Client: The target is a DUF1330 domain-containing protein from Actinomycetota.

Target sequence: MPEPQKPLHLCCLLWAHDDTADALTRYEDTVLDLLAEHGGAVVSRVIGAGHDGTPHEVQILSMADRDALDAYLADPRRVALADERDRTIARTDVFEVDIRTGGTSSL

Starting nanobody, numbered sequentially along the chain: EVQLVESGGGVVQPGGSLRLSCAASGSILDIYLLYWYRQAAGIERELIATISSNGSIYYVDSVKGRFTISRDNSENTMYLQMNSLRAEDTGLYYCAAILREEEPGPDYWGQGTLVTVSS

Backbone model:
Amino acid sequence: MPEPQKPLHLCCLLWAHDDTADALTRYEDTVLDLLAEHGGAVVSRVIGAGHDGTPHEVQILSMADRDALDAYLADPRRVALADERDRTIARTDVFEVDIRTGGTSSL
Amino acid sequence: EVQLVESGGGVVQPGGSLRLSCAASGSILDIYLLYWYRQAAGIERELIATISSNGSIYYVDSVKGRFTISRDNSENTMYLQMNSLRAEDTGLYYCAAILREEEPGPDYWGQGTLVTVSS
Repeated sequence: MPEPQKPLHLCCLLWAHDDTADALTRYEDTVLDLLAEHGGAVVSRVIGAGHDGTPHEVQILSMADRDALDAYLADPRRVALADERDRTIARTDVFEVDIRTGGTSSL
Repeated sequence: EVQLVESGGGVVQPGGSLRLSCAASGSILDIYLLYWYRQAAGIERELIATISSNGSIYYVDSVKGRFTISRDNSENTMYLQMNSLRAEDTGLYYCAAILREEEPGPDYWGQGTLVTVSS
């Protein structure tokens, strides 16, 4: 029995090291372009100040499946930036989410 | 937690060969990608080769045809066979790993093994 194909939706929370928030944003600018080459999409990307333990970036990403995500993570162009990633990103949390379209909006 | 230990570095003449090993150990060993970086003095670290759990391999242009990466999944060990070594291959060689598990955080890194190519 075939099941409907369902994209993989991810929530990515990113915390910079002290004084590396701008560098984190530049690193993410670069690697998110690579995500697009693997058929991924940035559904939403928000950048905050990182006050009171909040993440500096929250990204909602869409990938076709786990194989596409794995190919992105292993892209040599992304892996070549691993030293910059470690220097600029203190913590990353990534987890699968469901995106609800047409949800409630407060105006 | 994963620990990575490099070995096999040493001093070799130009044109010579060395074989590096990277042994991974720890309580969770779902390693998706293993890779080698190197750092020459005064230069940023650079990626040189990768090998994934499904056997996909990448080399940077400067080592293609001279270096061969392989992995033994039963021993969680990666190897780098370096042939036709040149002076510019001198540097500290690090292995690193990306786990498939959803544990947050940076990639795992070894401590490095020194390769010196001198005439």

Consultant: Every structure and binding change discussed here is a computational prediction rather than an experimental observation.

Client: What happens with Y58A and I98M in the binder?

Consultant: Y58, in CDR2, rests against target P76, while I98, in CDR3, grazes target L73 and R78. This variant is predicted to bind worse, so the parent sequence stands. No reliable pose emerges to explain why. Removing the ring from P76 may cost packing, but either replacement could be responsible.

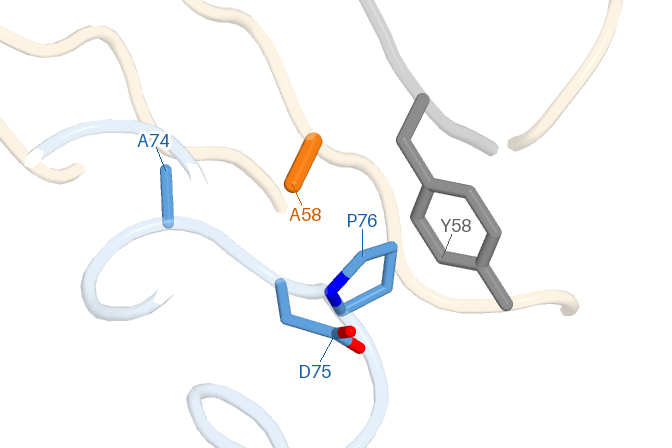
Y58A beside target A74, D75 and P76, with the old side chain gray, the new one orange and target residues blue. Throughout, dashed lines are the polar contacts of just the one model drawn; a bond that most other predictions lack is treated as absent in the text.

Client: What about Y32F?

Consultant: Y32, in CDR1, lies against target D70 and A74 and hydrogen-bonds to the D70 backbone. The modelled interaction gets much stronger, and Y32F enters the parent sequence. Phenylalanine gives up the hydrogen bond but keeps both packing contacts and adds target L73. Without its hydroxyl, the ring probably settles more comfortably against this largely nonpolar patch of helix.

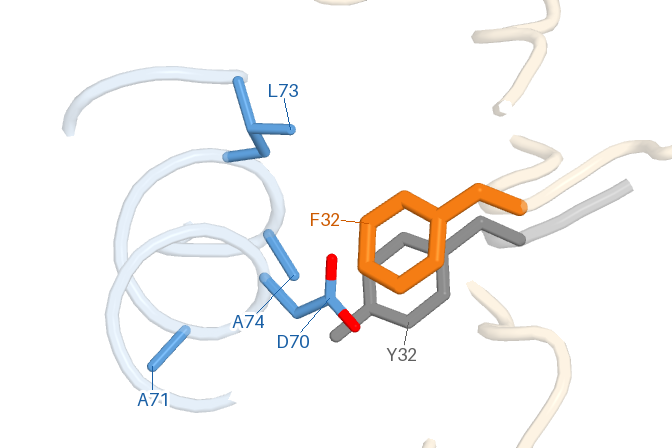
Y32F with target D70, A71, L73 and A74.

Client: How do I98V and P106Y fare?

Consultant: Both sit in CDR3, where I98 brushes target L73 and R78, and P106 just reaches target R85. The pair is predicted to impair binding and is dropped. Valine keeps the same faint contacts, tyrosine only skims target T92, and binder L33 loses its packing on target V79. The added ring seems to find little surface to cover.

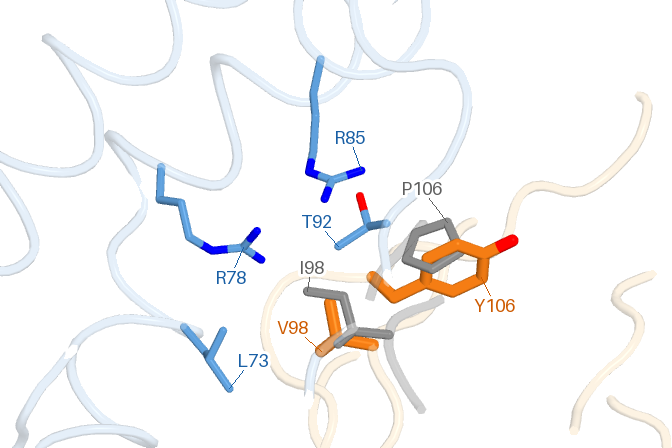
I98V and P106Y with target L73, R78, R85 and T92.

Client: And E103P with P106D?

Consultant: In CDR3, E103 has only a glancing contact with target V94, as P106 does with target R85. This variant is predicted to bind better, and both replacements carry forward. P103 remains marginal, but D106 forms a salt bridge with R85. Pairing those opposite charges is a plausible benefit, though proline may also help by restricting the loop.

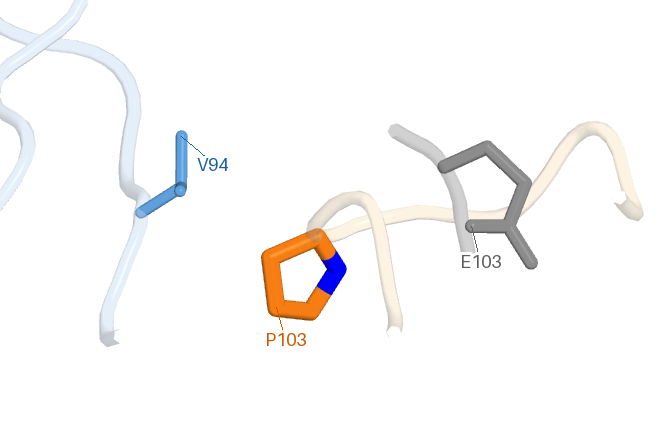
E103P near target V94, with the old binder laid onto the new pose.

Client: What do E101D and D107Q do?

Consultant: These CDR3 residues both meet target arginines: E101 makes a backbone hydrogen bond to R66, and D107 a salt bridge with R78. Predicted binding becomes far weaker, so neither replacement stays. There is no dependable pose to inspect. Glutamine removes a charge and aspartate shortens a side chain, but their effects cannot be separated.

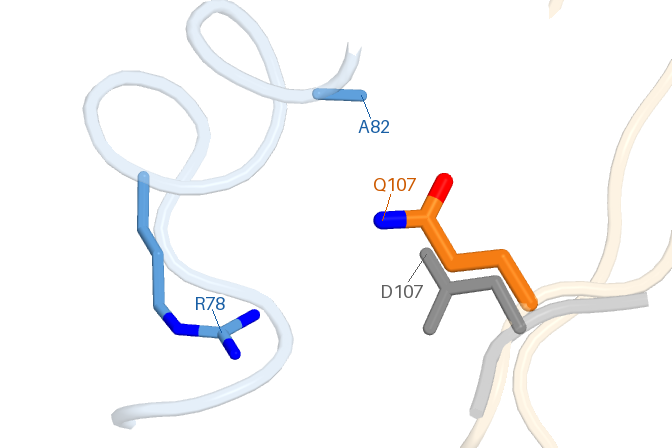
D107Q with target R78 and A82.

Client: What about P104W alone?

Consultant: P104, in CDR3, sits against target V94. The replacement is predicted to improve binding and joins the parent sequence. The pose shifts, with tryptophan covering target L69, L73 and V94 and making a backbone hydrogen bond to target R85. Binder F32 and P103 also gain packing against L73. The large indole probably fills a hydrophobic space between helix and strand that proline cannot span.

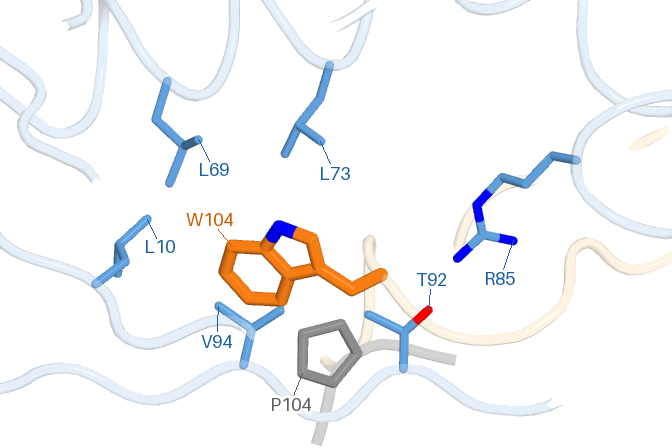
P104W among target L10, L69, L73, R85, T92 and V94, with the old binder overlaid on the new pose.

Client: How does Y58V with W104G compare?

Consultant: Y58 contacts target P76, and W104 has that hydrophobic cluster and the bond to target R85. This variant is predicted to bind much more weakly and is set aside. Valine still meets P76, but glycine loses the tryptophan's contacts and merely grazes target T92. Emptying the hydrophobic site is the likelier cause, although Y58V may contribute.

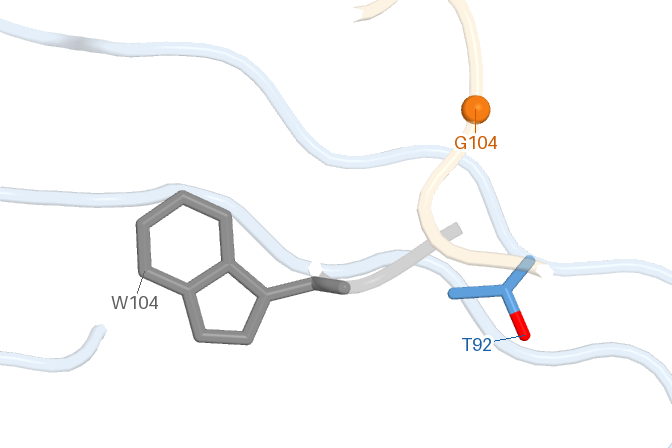
W104G near target T92, with the old binder superimposed on the new pose.

Client: And W104F with D107I?

Consultant: W104 spans target L69, L73 and V94, while D107 now only brushes target A82. Together the replacements are predicted to be very harmful, leaving the parent sequence unchanged. Phenylalanine retains the tryptophan's partners and isoleucine settles against A82, so the contacts do not readily explain the loss. A smaller ring or the missing charge could matter.

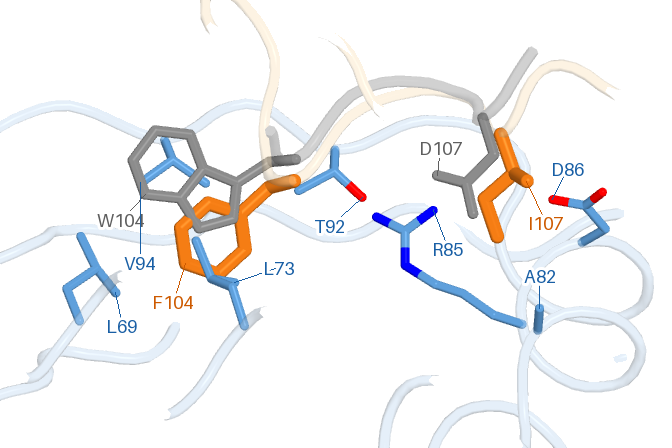
W104F and D107I with target L69, L73, A82, R85, D86, T92 and V94.

Client: What comes of Y58R and G105V?

Consultant: Y58 leans on target P76, and G105, in CDR3, lightly touches target R85. The modelled interaction gets much weaker, and the pair is discarded. Arginine still reaches P76, and V105 even gains a backbone hydrogen bond to R85, although binder Y37 loses its bond to the backbone of target A82. Valine might strain a loop that needs glycine's flexibility, or arginine might substitute poorly for a ring.

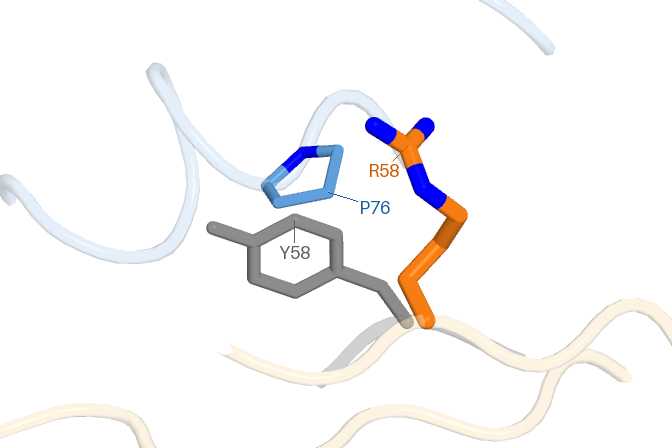
Y58R beside target P76.

Client: What does F32Q do?

Consultant: F32 lies across target D70, L73 and A74. With glutamine, the nanobody is predicted to bind worse, so phenylalanine stays. Q32 hydrogen-bonds to D70, including its backbone, but loses A74, and binder W104 loses its bond to target R85. As with tyrosine, polar bonding here appears to be worth less than a well-seated nonpolar ring.

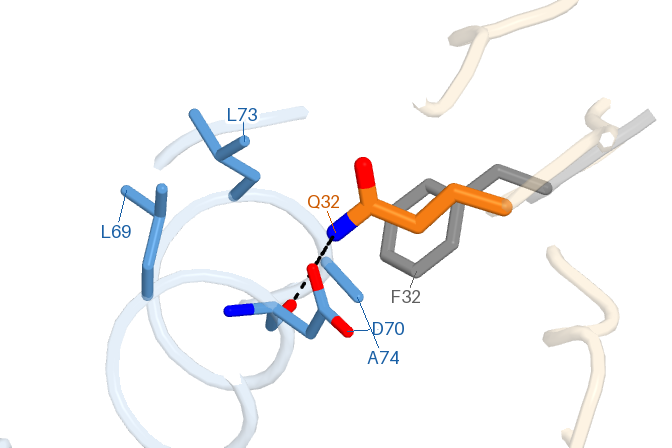
F32Q with target L69, D70, L73 and A74.

Client: How about R100K and P103V?

Consultant: In CDR3, R100 scarcely reaches target R66, and P103 rests on target L73. This variant is predicted to bind more tightly and becomes the parent sequence. Lysine has no stable target contact, valine keeps L73, and binder G105 gains a backbone hydrogen bond to target R85. Valine may let the loop settle while preserving hydrophobic contact, though this pair alone cannot establish that.

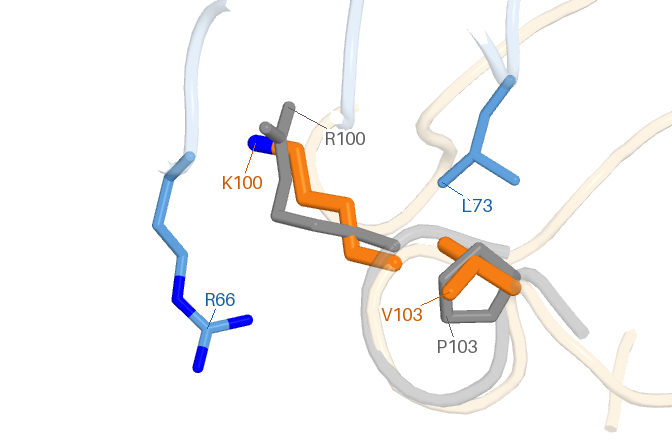
P103V and R100K with target R66 and L73.

Client: What happens with F32M?

Consultant: The F32 ring still covers target D70, L73 and A74. Methionine is predicted to impair binding severely and is not kept. It loses A74, while binder V103 leaves L73 and binder W104 and G105 lose their backbone bonds to target R85. Hydrophobicity alone seems insufficient: the flat, rigid ring may also support CDR3 where both loops meet L73.

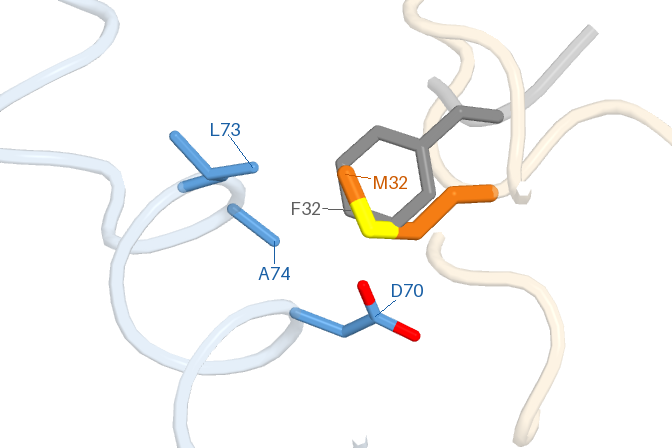
F32M with target D70, L73 and A74.

Client: And L33A together with W104I?

Consultant: L33, in CDR1, touches target A74 and V79, while W104 engages target L69, L73, V94 and R85. The variant is predicted to bind far worse, so the parent sequence is retained. Its pose is too uncertain to assign contacts. Both replacements shrink hydrophobic side chains, which could leave gaps under both loops.

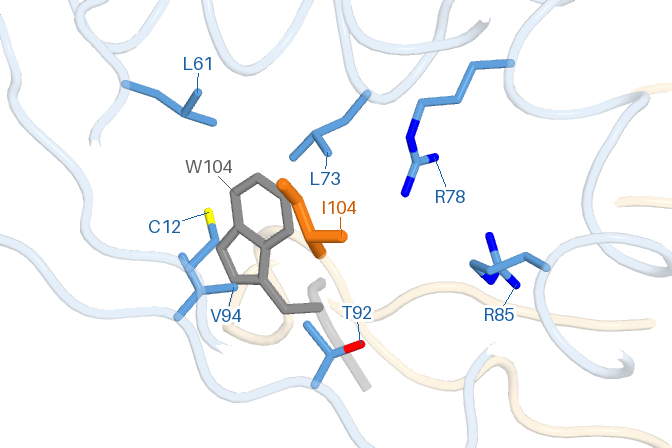
W104I among target C12, L61, L73, R78, R85, T92 and V94.

Client: What about Y35H and Y58P?

Consultant: Y35, in CDR1, sits on target V79, and Y58 on target P76. This combination is predicted to be strongly harmful and goes no further. Histidine keeps V79, but proline only skims target A74 and P76. Binder Y37 also loses its hold on target A80, and binder L33 on V79, suggesting a looser fit along that stretch of helix.

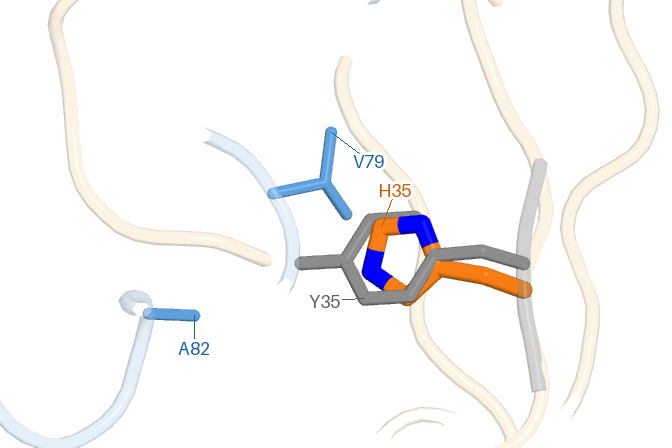
Y35H with target V79 and A82.

Client: What does K100R do by itself?

Consultant: K100 has no lasting contact with the target. Restoring arginine is predicted to be harmless, with binding about the same, and the parent sequence keeps lysine. Arginine forms a salt bridge with target D70, which apparently adds little, perhaps because water competes for both charges. This also points to P103V as the useful half of the earlier pair.

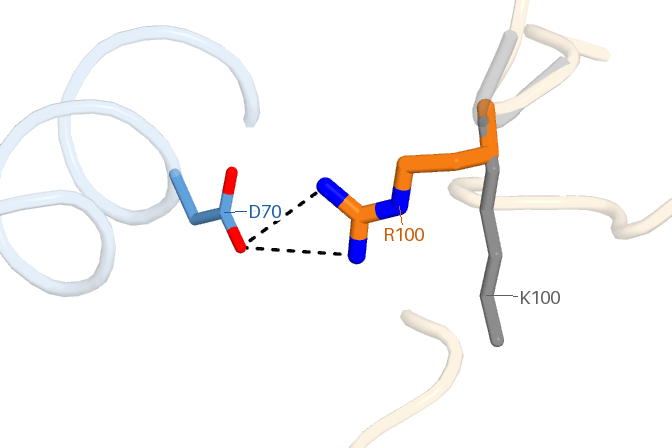
K100R beside target D70.

Client: How do Y35F and G105V fare?

Consultant: Y35 contacts target V79, and G105 now makes a backbone hydrogen bond to target R85. The modelled interaction weakens sharply, so neither is adopted. Phenylalanine preserves the V79 contact, while valine only grazes R85. Both variants containing G105V fare badly, with or without that bond, which suggests a loop-shape problem, but neither isolates it.

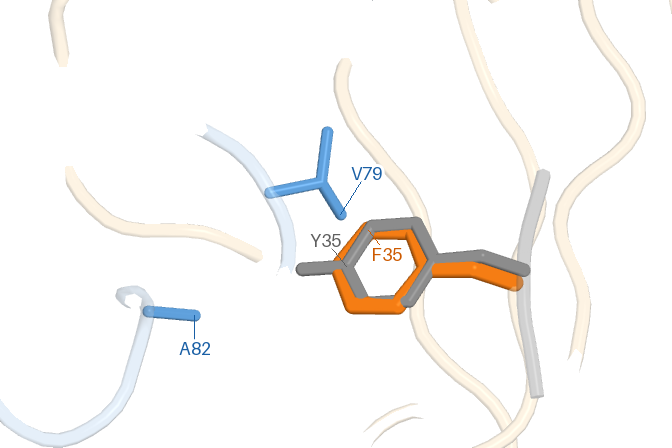
Y35F with target V79 and A82.

Client: And Y58M with I98Y?

Consultant: Y58 lies against target P76, and I98 has a faint contact with target R78. This variant is predicted to bind much more weakly and is not carried forward. Methionine keeps P76 and tyrosine reaches target L73, but binder V103 loses L73 and binder W104 loses its bond to target R85. The bulkier Y98 may crowd an occupied site, although Y58M could share the blame.

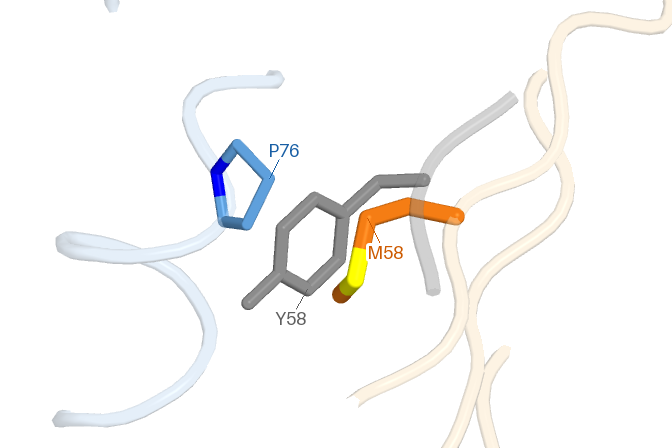
Y58M beside target P76.

Client: Which design comes out best overall?

Consultant: The one carrying Y32F, R100K, E103V, P104W and P106D, which is predicted to bind far better than the start and has a confidently modelled interface.

Its sequence is: EVQLVESGGGVVQPGGSLRLSCAASGSILDIFLLYWYRQAAGIERELIATISSNGSIYYVDSVKGRFTISRDNSENTMYLQMNSLRAEDTGLYYCAAILKEEVWGDDYWGQGTLVTVSS

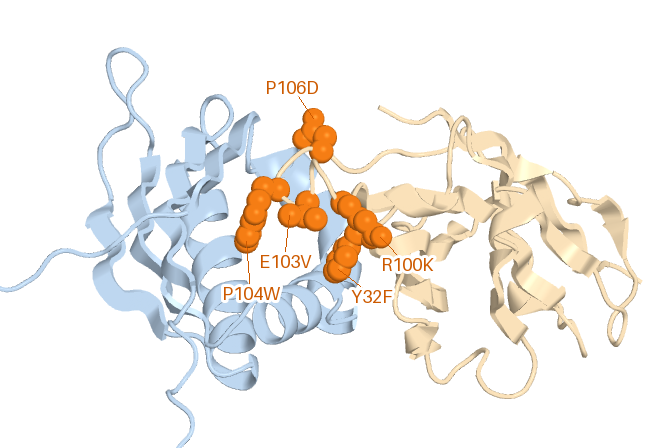
The whole final complex, with the target pale blue, the binder pale orange and side chains that differ from the start as orange spheres.

Client: So what does this target want from a binder?

Consultant: The predictions favor well-fitted nonpolar side chains around target L73. The clearest preferences are binder F32, which beats tyrosine, glutamine and methionine, and binder W104, which spans target L69, L73 and V94. Valine suits binder position 103. Binder D106 is less certain, since it arrives in a pair and ends up near the like charge of target D86.

Along target P76 to D83, binder L33, Y35, L47 and Y58 supply packing, Y37 bonds to the backbone, and R45 pairs with D83. Nearby, binder E44 pairs with target R87. The framework residues among these are never varied, so their roles rest on the modelled structure alone.

The predictions favor keeping binder L33, Y35, Y58, I98, G105 and D107, though all are replaced only in pairs. They argue against shrinking the large hydrophobic side chains, crowding CDR3, or trading a well-seated ring for extra hydrogen bonds.